Mutations in a minibinder against a carboxymuconolactone decarboxylase family protein

The target is a carboxymuconolactone decarboxylase family protein from Actinomycetes. Its binding site consists of helices and adjoining loops, where hydrophobic side chains lie among polar and charged ones, including several arginines.

Target sequence: MRSIVPGMPETGELNLRDGRLGEDLVEIGVVNVWSSLWAREGLSRRDRSLVTLGILMALGAEDELRSHVRIGLNNGLTRDEIAEVVYHASGYAGFPRAMAARKVAREALGE

Starting binder, a helical protein of 91 residues: NKKKLLKALKKIKKAVKKVGKYGSGASDEAEEAFVANKDKLLKASKSKKFSGLVFFLLYVIVSFPDSEDLKGISKEAIKIIKLIKKFLKKQ

Predicted structure:
């Protein structure tokens, strides 16, 4: 282990710290999520966006959902497919979460 | 070709600076400039760290229209672009 802070990049090539509380979280995310999970071949980036959207809708994580609606479009999802995720979420995360997700998705799409 | 990608990154950085300076009205230009080159950047990657930085840059850029700290997020995007340039030159 290169550092006493688990999850830090082994090479030390990334310097994404800003001196604020939780500054290491950005590098942890780049290494463990963006460089690792999203790079796995078992699901395409498109399919990973579908999974991520469903999770964020269920959590009610609206800022992250807003960003991931845009990311989903960039990974090949259509407007209609994003709507289908909202409908699907209503059955598993509940209607209030789905209605909030609908509002956030409309805002991300400029509707 | 590395030279074309380095030029593209310079153009993306310029567009990102406009967002920080002039506001969210310039955010579409930054996203368009990045997306036009995203797949080429991902194909040029020899490491998961490089591709992860490219993806993280997308995440930051799509956050521009709704950011409460547009200058701060613009600075973060510029820092990520510089890191991508550094990794690209090493390859």
């Amino acid at each position: 282990m290169r550092s006493i802070v688990p999850g830090m990049p082994e090479t030390g090539e990334l310097n994404l710290r800003d001196g604020r509380l939780g500054e290491d979280l950005v590098e942890i995310g780049v290494v463990n999520v963006w460089s690792s999970l999203w790079a796995r071949e078992g699901l395409s980036r498109r399919d990973r966006s579908l999974v991520t959207l469903g999770i964020l809708m269920a959590l009610g994580a609206e800022d992250e959902l807003r960003s991931h609606v845009r990311i989903g479009l960039n990974n090949g999802l259509t407007r209609d497919e994003i709507a289908e995720v909202v409908y699907h979420a209503s059955g598993y995360a509940g209607f209030p979460r789905a209605m909030a997700a609908r509002k956030v998705a409309r805002e991300a799409l400029g509707e | 070709n590395k030279k074309k990608l380095l030029k593209a990154l310079k153009k993306i950085k310029k567009a990102v600076k406009k967002v920080g300076k002039y506001g969210s009205g310039a955010s579409d230009e930054a996203e368009e400039a990045f997306v036009a080159n995203k797949d080429k950047l991902l194909k040029a990657s020899k490491s998961k760290k490089f591709s992860g930085l490219v993806f993280f840059l997308l995440y930051v850029i799509v956050s521009f229209p709704d950011s409460e700290d547009l200058k701060g997020i613009s600075k973060e995007a510029i820092k990520i672009i510089k890191l991508i340039k550094k990794f690209l030159k090493k390859q």

All structures and binding effects described here are predicted by computation, and none is measured in a laboratory. Each mutant is made from the template, meaning the best design so far, and is compared with it.

1. Binder V35, in helix 2, rests against target N74. What does V35->P do?

Prediction: Computed binding goes down sharply, and no reliable bound arrangement emerges. Proline lacks the backbone NH needed for helical hydrogen bonding, so it may distort helix 2.

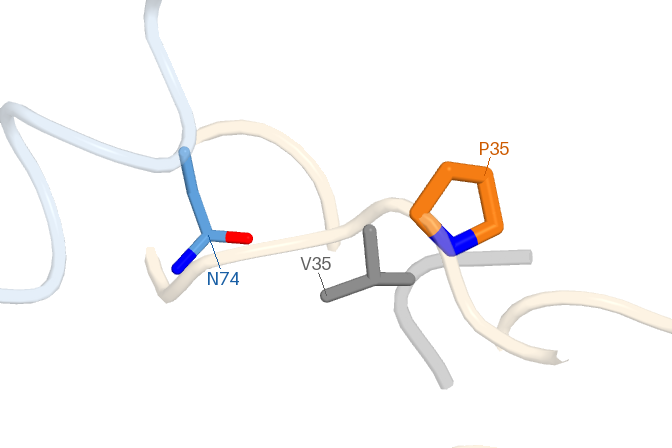
V35->P laid onto the template's pose near target N74, with the old side chain gray, the new one orange and target residues blue. Only one of the repeated predictions is pictured each time, with dashes for its possible hydrogen bonds; the description keeps to bonds found in a majority of the models.

2. Binder L58, in helix 3, touches target I71 and N74. How does L58->E fare?

Prediction: Predicted affinity falls steeply, and the binder cannot be placed with confidence. The cost of burying a charge beside target I71 may be more than this template can bear.

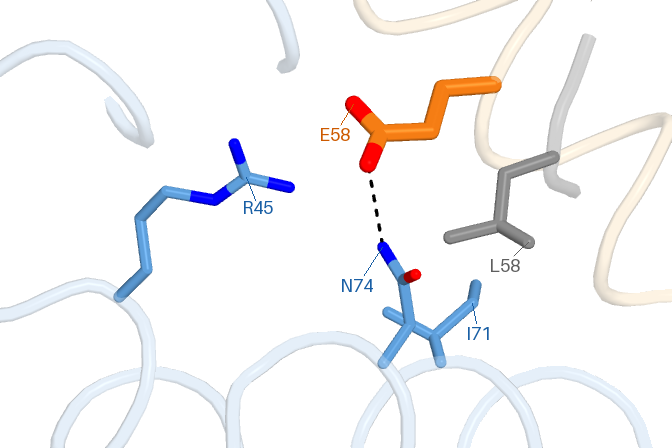
L58->E with target R45, I71 and N74.

3. What if the same leucine, beside target I71 and N74, undergoes L58->M?

Prediction: Predicted binding is reduced, and the placement is again uncertain. Methionine is also hydrophobic, so that property alone does not seem sufficient here.

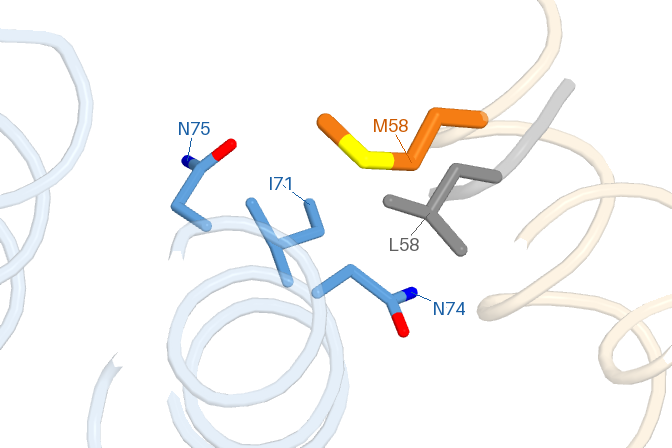
L58->M with target I71, N74 and N75.

4. Binder K49, in helix 3, only grazes target P9, E13 and S35. What follows from K49->L?

Prediction: The modelled interface improves, and this mutant becomes the template. L49 settles against target L14, probably because a nonpolar side chain can cover that loop leucine without bringing a charge out of water.

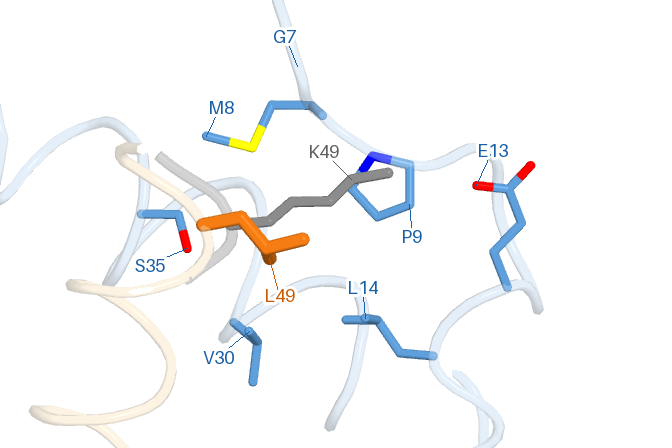
K49->L with target residues including P9, E13, L14 and S35.

5. Binder K79, in helix 4, donates a hydrogen bond to the backbone of target R17. What is the effect of K79->S?

Prediction: The mutation is expected to hurt. Serine loses the bond and merely brushes target L16, although binder L49 gains contact with target M8. Lysine's length appears useful for reaching this loop.

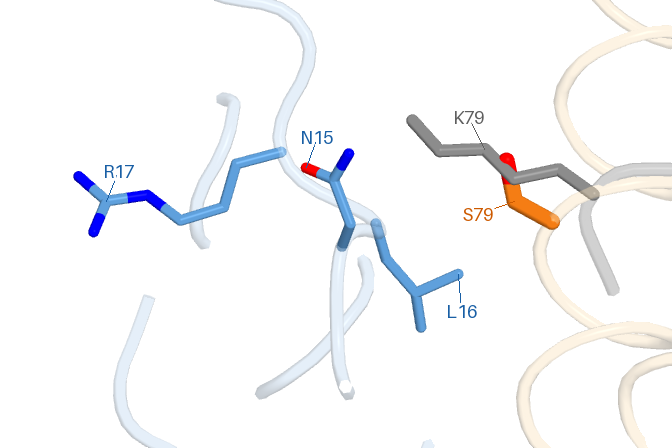
K79->S with target N15, L16 and R17.

6. Binder Y59, in helix 3, lies against target W34, E64 and I71 and hydrogen-bonds to E64. How does Y59->I compare?

Prediction: The modelled interface deteriorates badly. Isoleucine keeps target W34 and I71 but loses E64, and added contacts by binder F55 and F87 do not compensate. Tyrosine likely suits this spot by combining a broad hydrophobic ring with a hydrogen-bonding tip.

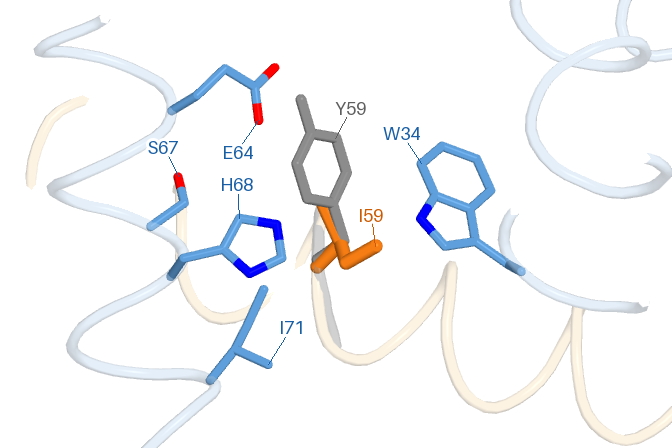
Y59->I with target W34, E64, S67, H68 and I71.

7. That tyrosine spans target W34, I71 and the acidic E64. What happens with Y59->K?

Prediction: Predicted affinity falls a long way, and no dependable pose is found. Lysine could in principle pair with target E64, but its thin, flexible chain is probably a poor substitute for the ring.

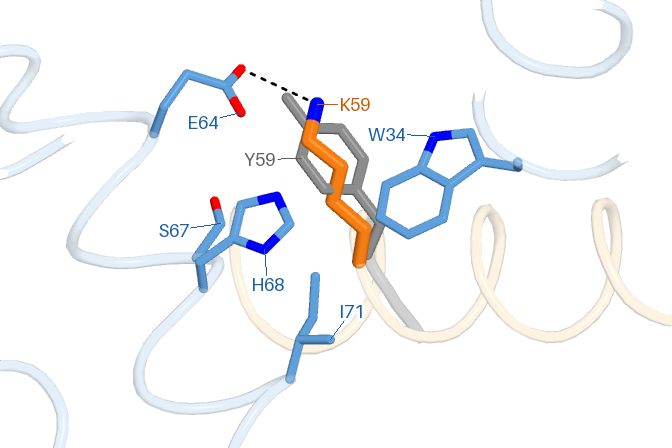
Y59->K with target W34, E64, S67, H68 and I71.

8. Binder K48, in helix 3, touches target A39 and hydrogen-bonds through its own backbone to target S35. What does K48->Y change?

Prediction: Predicted binding is greatly reduced. Yet both interactions persist, and an unfavorable approach between binder D66 and target D63 disappears. The contacts do not explain this loss.

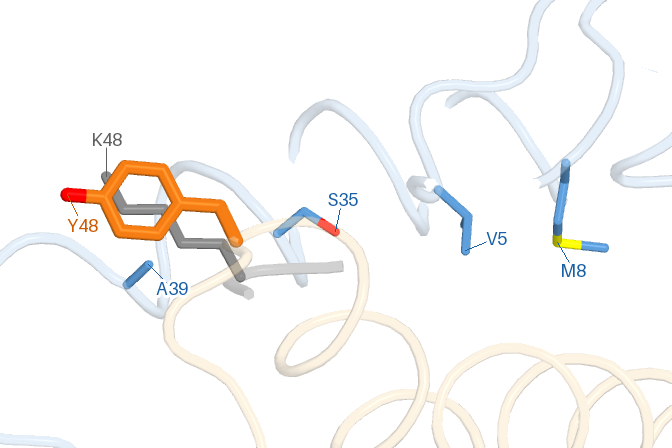
K48->Y with target V5, M8, S35 and A39.

9. Binder I73, in helix 4, has no consistent contact with the target. What comes of I73->D?

Prediction: Computed binding goes up, and D73 joins L49 in the template. The aspartate forms a salt bridge with target R20, while binder F55 gains contact with target W38 and A39. Matching the loop arginine's charge is a plausible source of the gain.

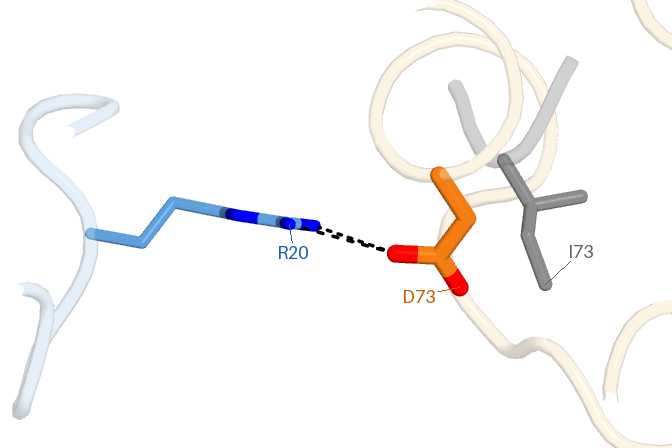
I73->D with target R20.

10. In this template, binder Y59 touches target W34, E64, S67 and I71 and still hydrogen-bonds to E64. How does Y59->K fare here?

Prediction: Predicted affinity falls, though less steeply than in mutant 7. Lysine lies along target W34 and I71 and forms a salt bridge with E64, but contact with S67 is lost, and binder F55 loses target W38 and A39. The charge pair apparently cannot replace the ring's packing.

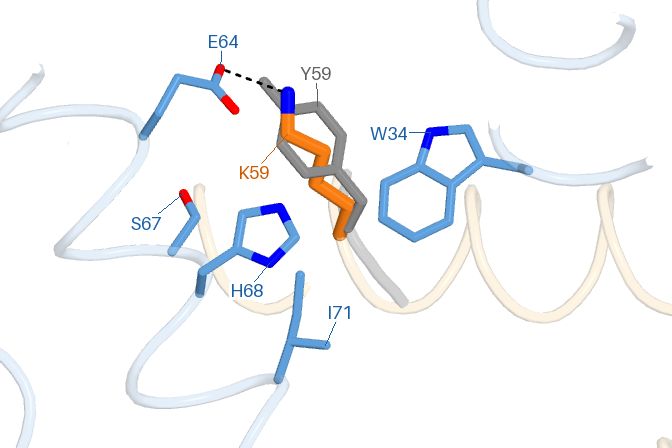
Y59->K among target W34, E64, S67, H68 and I71.

11. Binder L49 sits against target L14. What is the result of L49->F?

Prediction: Computed binding goes down. Phenylalanine reaches target M8, P9 and V30 as well as L14, and binder K79 gains target L16, but binder F55 loses target A39. The larger ring may fit awkwardly despite touching more of the target.

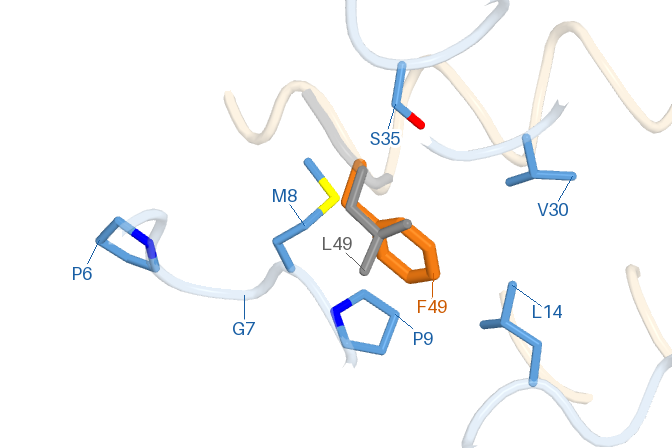
L49->F with target residues including M8, P9, L14 and V30.

12. Binder F55, in helix 3, contacts target W34, W38, A39 and R45. What does F55->D do?

Prediction: Predicted binding is essentially unchanged, so the template keeps F55. Aspartate gives up target W38 and A39, retains W34 and forms a salt bridge with R45. Binder V35, K38 and L42 gain contacts with target N74, N75 and R45, respectively. These gains may offset the lost ring.

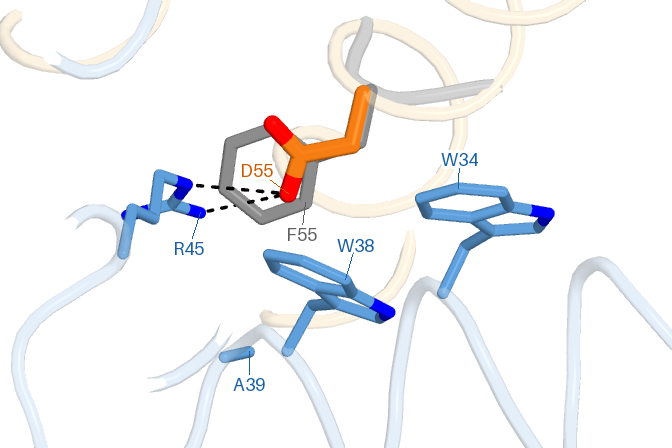
F55->D with target W34, W38, A39 and R45.

13. Binder F56, also in helix 3, covers target V26, V30 and W34. How does F56->M compare?

Prediction: Predicted affinity holds about level, and F56 stays. Methionine touches the same residues, and binder K79 picks up target L16. This patch seems to accept a large hydrophobic side chain whether or not it is aromatic.

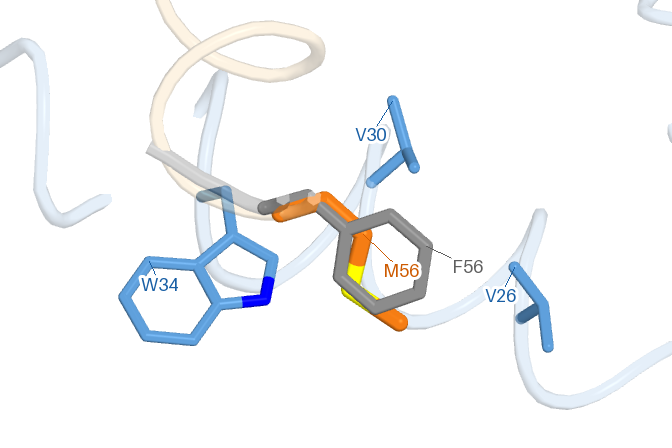
F56->M with target V26, V30 and W34.

14. Binder L58 still touches target I71 and N74. What does L58->E do in the template carrying L49 and D73?

Prediction: Predicted affinity rises, and E58 is carried forward. Glutamate keeps contact with target I71 and hydrogen-bonds to N74. Binder K38 trades its bond to the backbone of target N74 for one to N75, while binder V35 meets target N74 and binder L42 meets target R45. The contrast with mutant 2 suggests that the earlier mutations, singly or together, steady the binder enough for the carboxylate to find a partner.

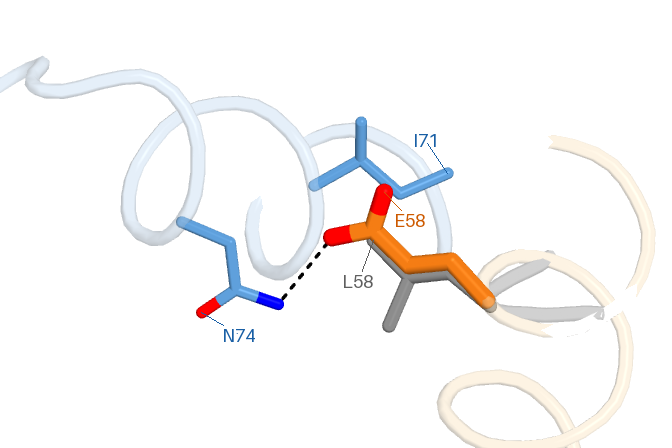
L58->E with target I71 and N74.

15. The ring of binder F55 lies among target W34, W38, A39 and R45. What follows from adding a hydroxyl with F55->Y?

Prediction: Computed binding stays about the same, and the mutation is not kept. Tyrosine preserves those contacts and adds a hydrogen bond to the backbone of target W38, which may only repay the cost of taking the hydroxyl out of water.

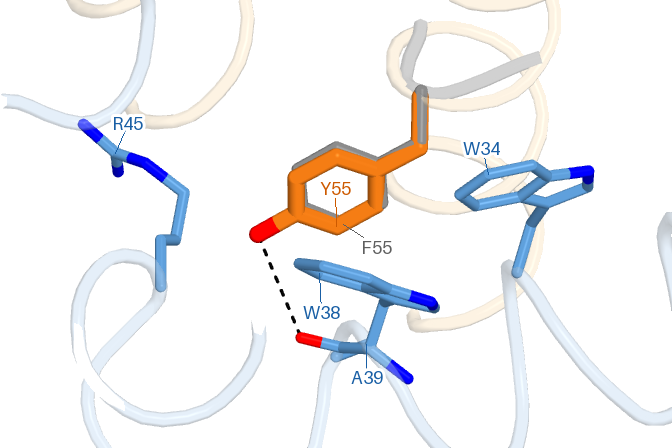
F55->Y with target W34, W38, A39 and R45.

16. Binder E76, in helix 4, makes only glancing contact with target V26. What is the effect of E76->L?

Prediction: The mutation is expected to make little difference, and E76 remains. Leucine nestles against target L16 and V26. Binder D73 regains its salt bridge to target R20, which is missing in this template, and binder K79 bonds to the backbone of target R17. The contacts leave the lack of gain unexplained.

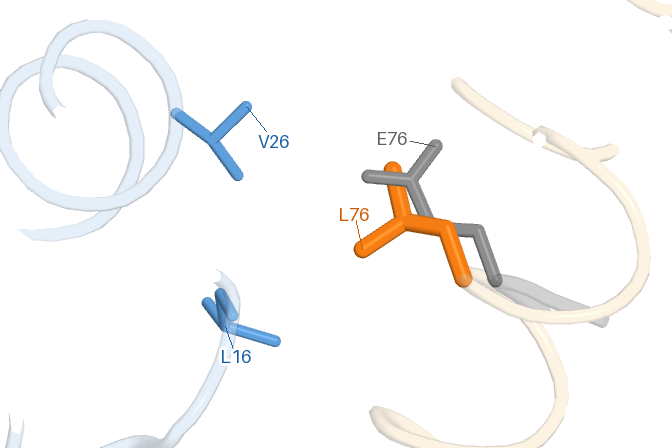
E76->L with target L16 and V26.

17. Binder V35 leans on target N74 in the current template. How does V35->S fare?

Prediction: The modelled interface deteriorates severely, leaving no trustworthy pose. Since serine and proline both do poorly, valine's branched, nonpolar bulk may be what seats helix 2 here, beyond any backbone effect of proline.

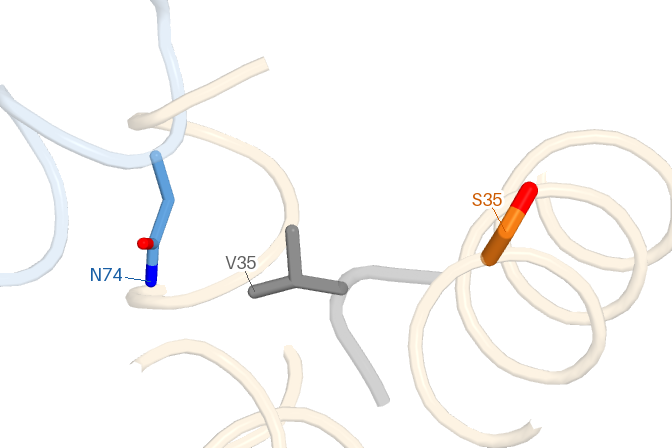
V35->S laid onto the template's pose near target N74.

18. Binder F55 contacts target W34, W38, A39 and R45. What does F55->D do in the current template?

Prediction: Computed binding goes down sharply. Aspartate touches target W34 and pairs with R45, but the binder shifts. Binder E31 loses target R70 and N74, and binder V35 also leaves N74, while binder S51, L53 and V62 make new contacts. Only E58 distinguishes this mutant from mutant 12, so repulsion between binder D55 and E58, about a helical turn apart, is a plausible cause.

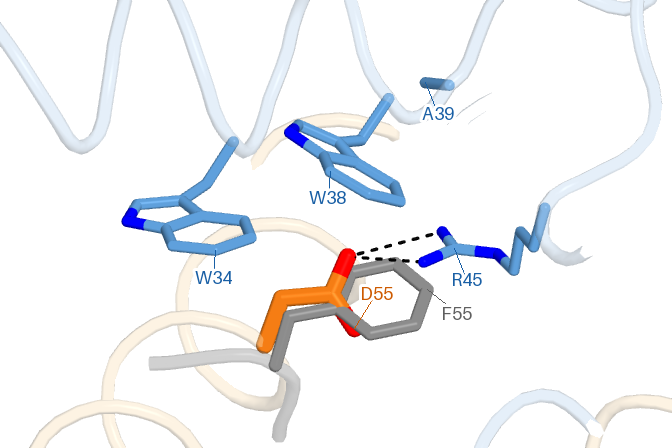
F55->D among target W34, W38, A39 and R45.

The best design overall is mutant 14, which carries K49->L/L58->E/I73->D. Its predicted binding is greatly improved over the start, and its interface is modelled with confidence.

Final sequence: NKKKLLKALKKIKKAVKKVGKYGSGASDEAEEAFVANKDKLLKASKSKLFSGLVFFLEYVIVSFPDSEDLKGDSKEAIKIIKLIKKFLKKQ

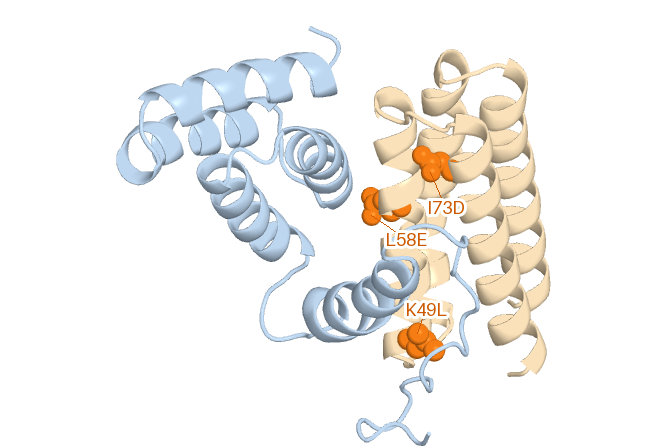
The final complex, with the target pale blue, the binder pale orange and the side chains of K49->L/L58->E/I73->D as orange spheres.

The predictions favor an interface built around binder helix 3. Tyrosine at 59 links target W34 and I71 with E64, phenylalanine or tyrosine at 55 covers target W34, W38, A39 and R45, and phenylalanine or methionine at 56 suits target V26, V30 and W34. Leucine is the preferred residue at binder position 49, against target L14. Binder V35, K48 and K79 are worth retaining, since every replacement tried lowers predicted affinity.

Around this core, the predictions favor acidic side chains facing the target's arginines and asparagines. In the final model, binder E31, D39 and D66 pair with target R70, R45 and R66, respectively, though no mutant tests these pairs. Aspartate at binder position 73 is expected to help, even though binder D69 is the final partner of target R20. Glutamate at binder position 58 suits target N74, but is favored only in the template with L49 and D73.

In the binder, the predictions argue against proline or serine at 35, tyrosine at 48, phenylalanine at 49, methionine at 58, isoleucine or lysine at 59, serine at 79, and D55 combined with E58. Extra contacts do not reliably raise predicted affinity, and a mutation's effect needs checking again whenever the template changes.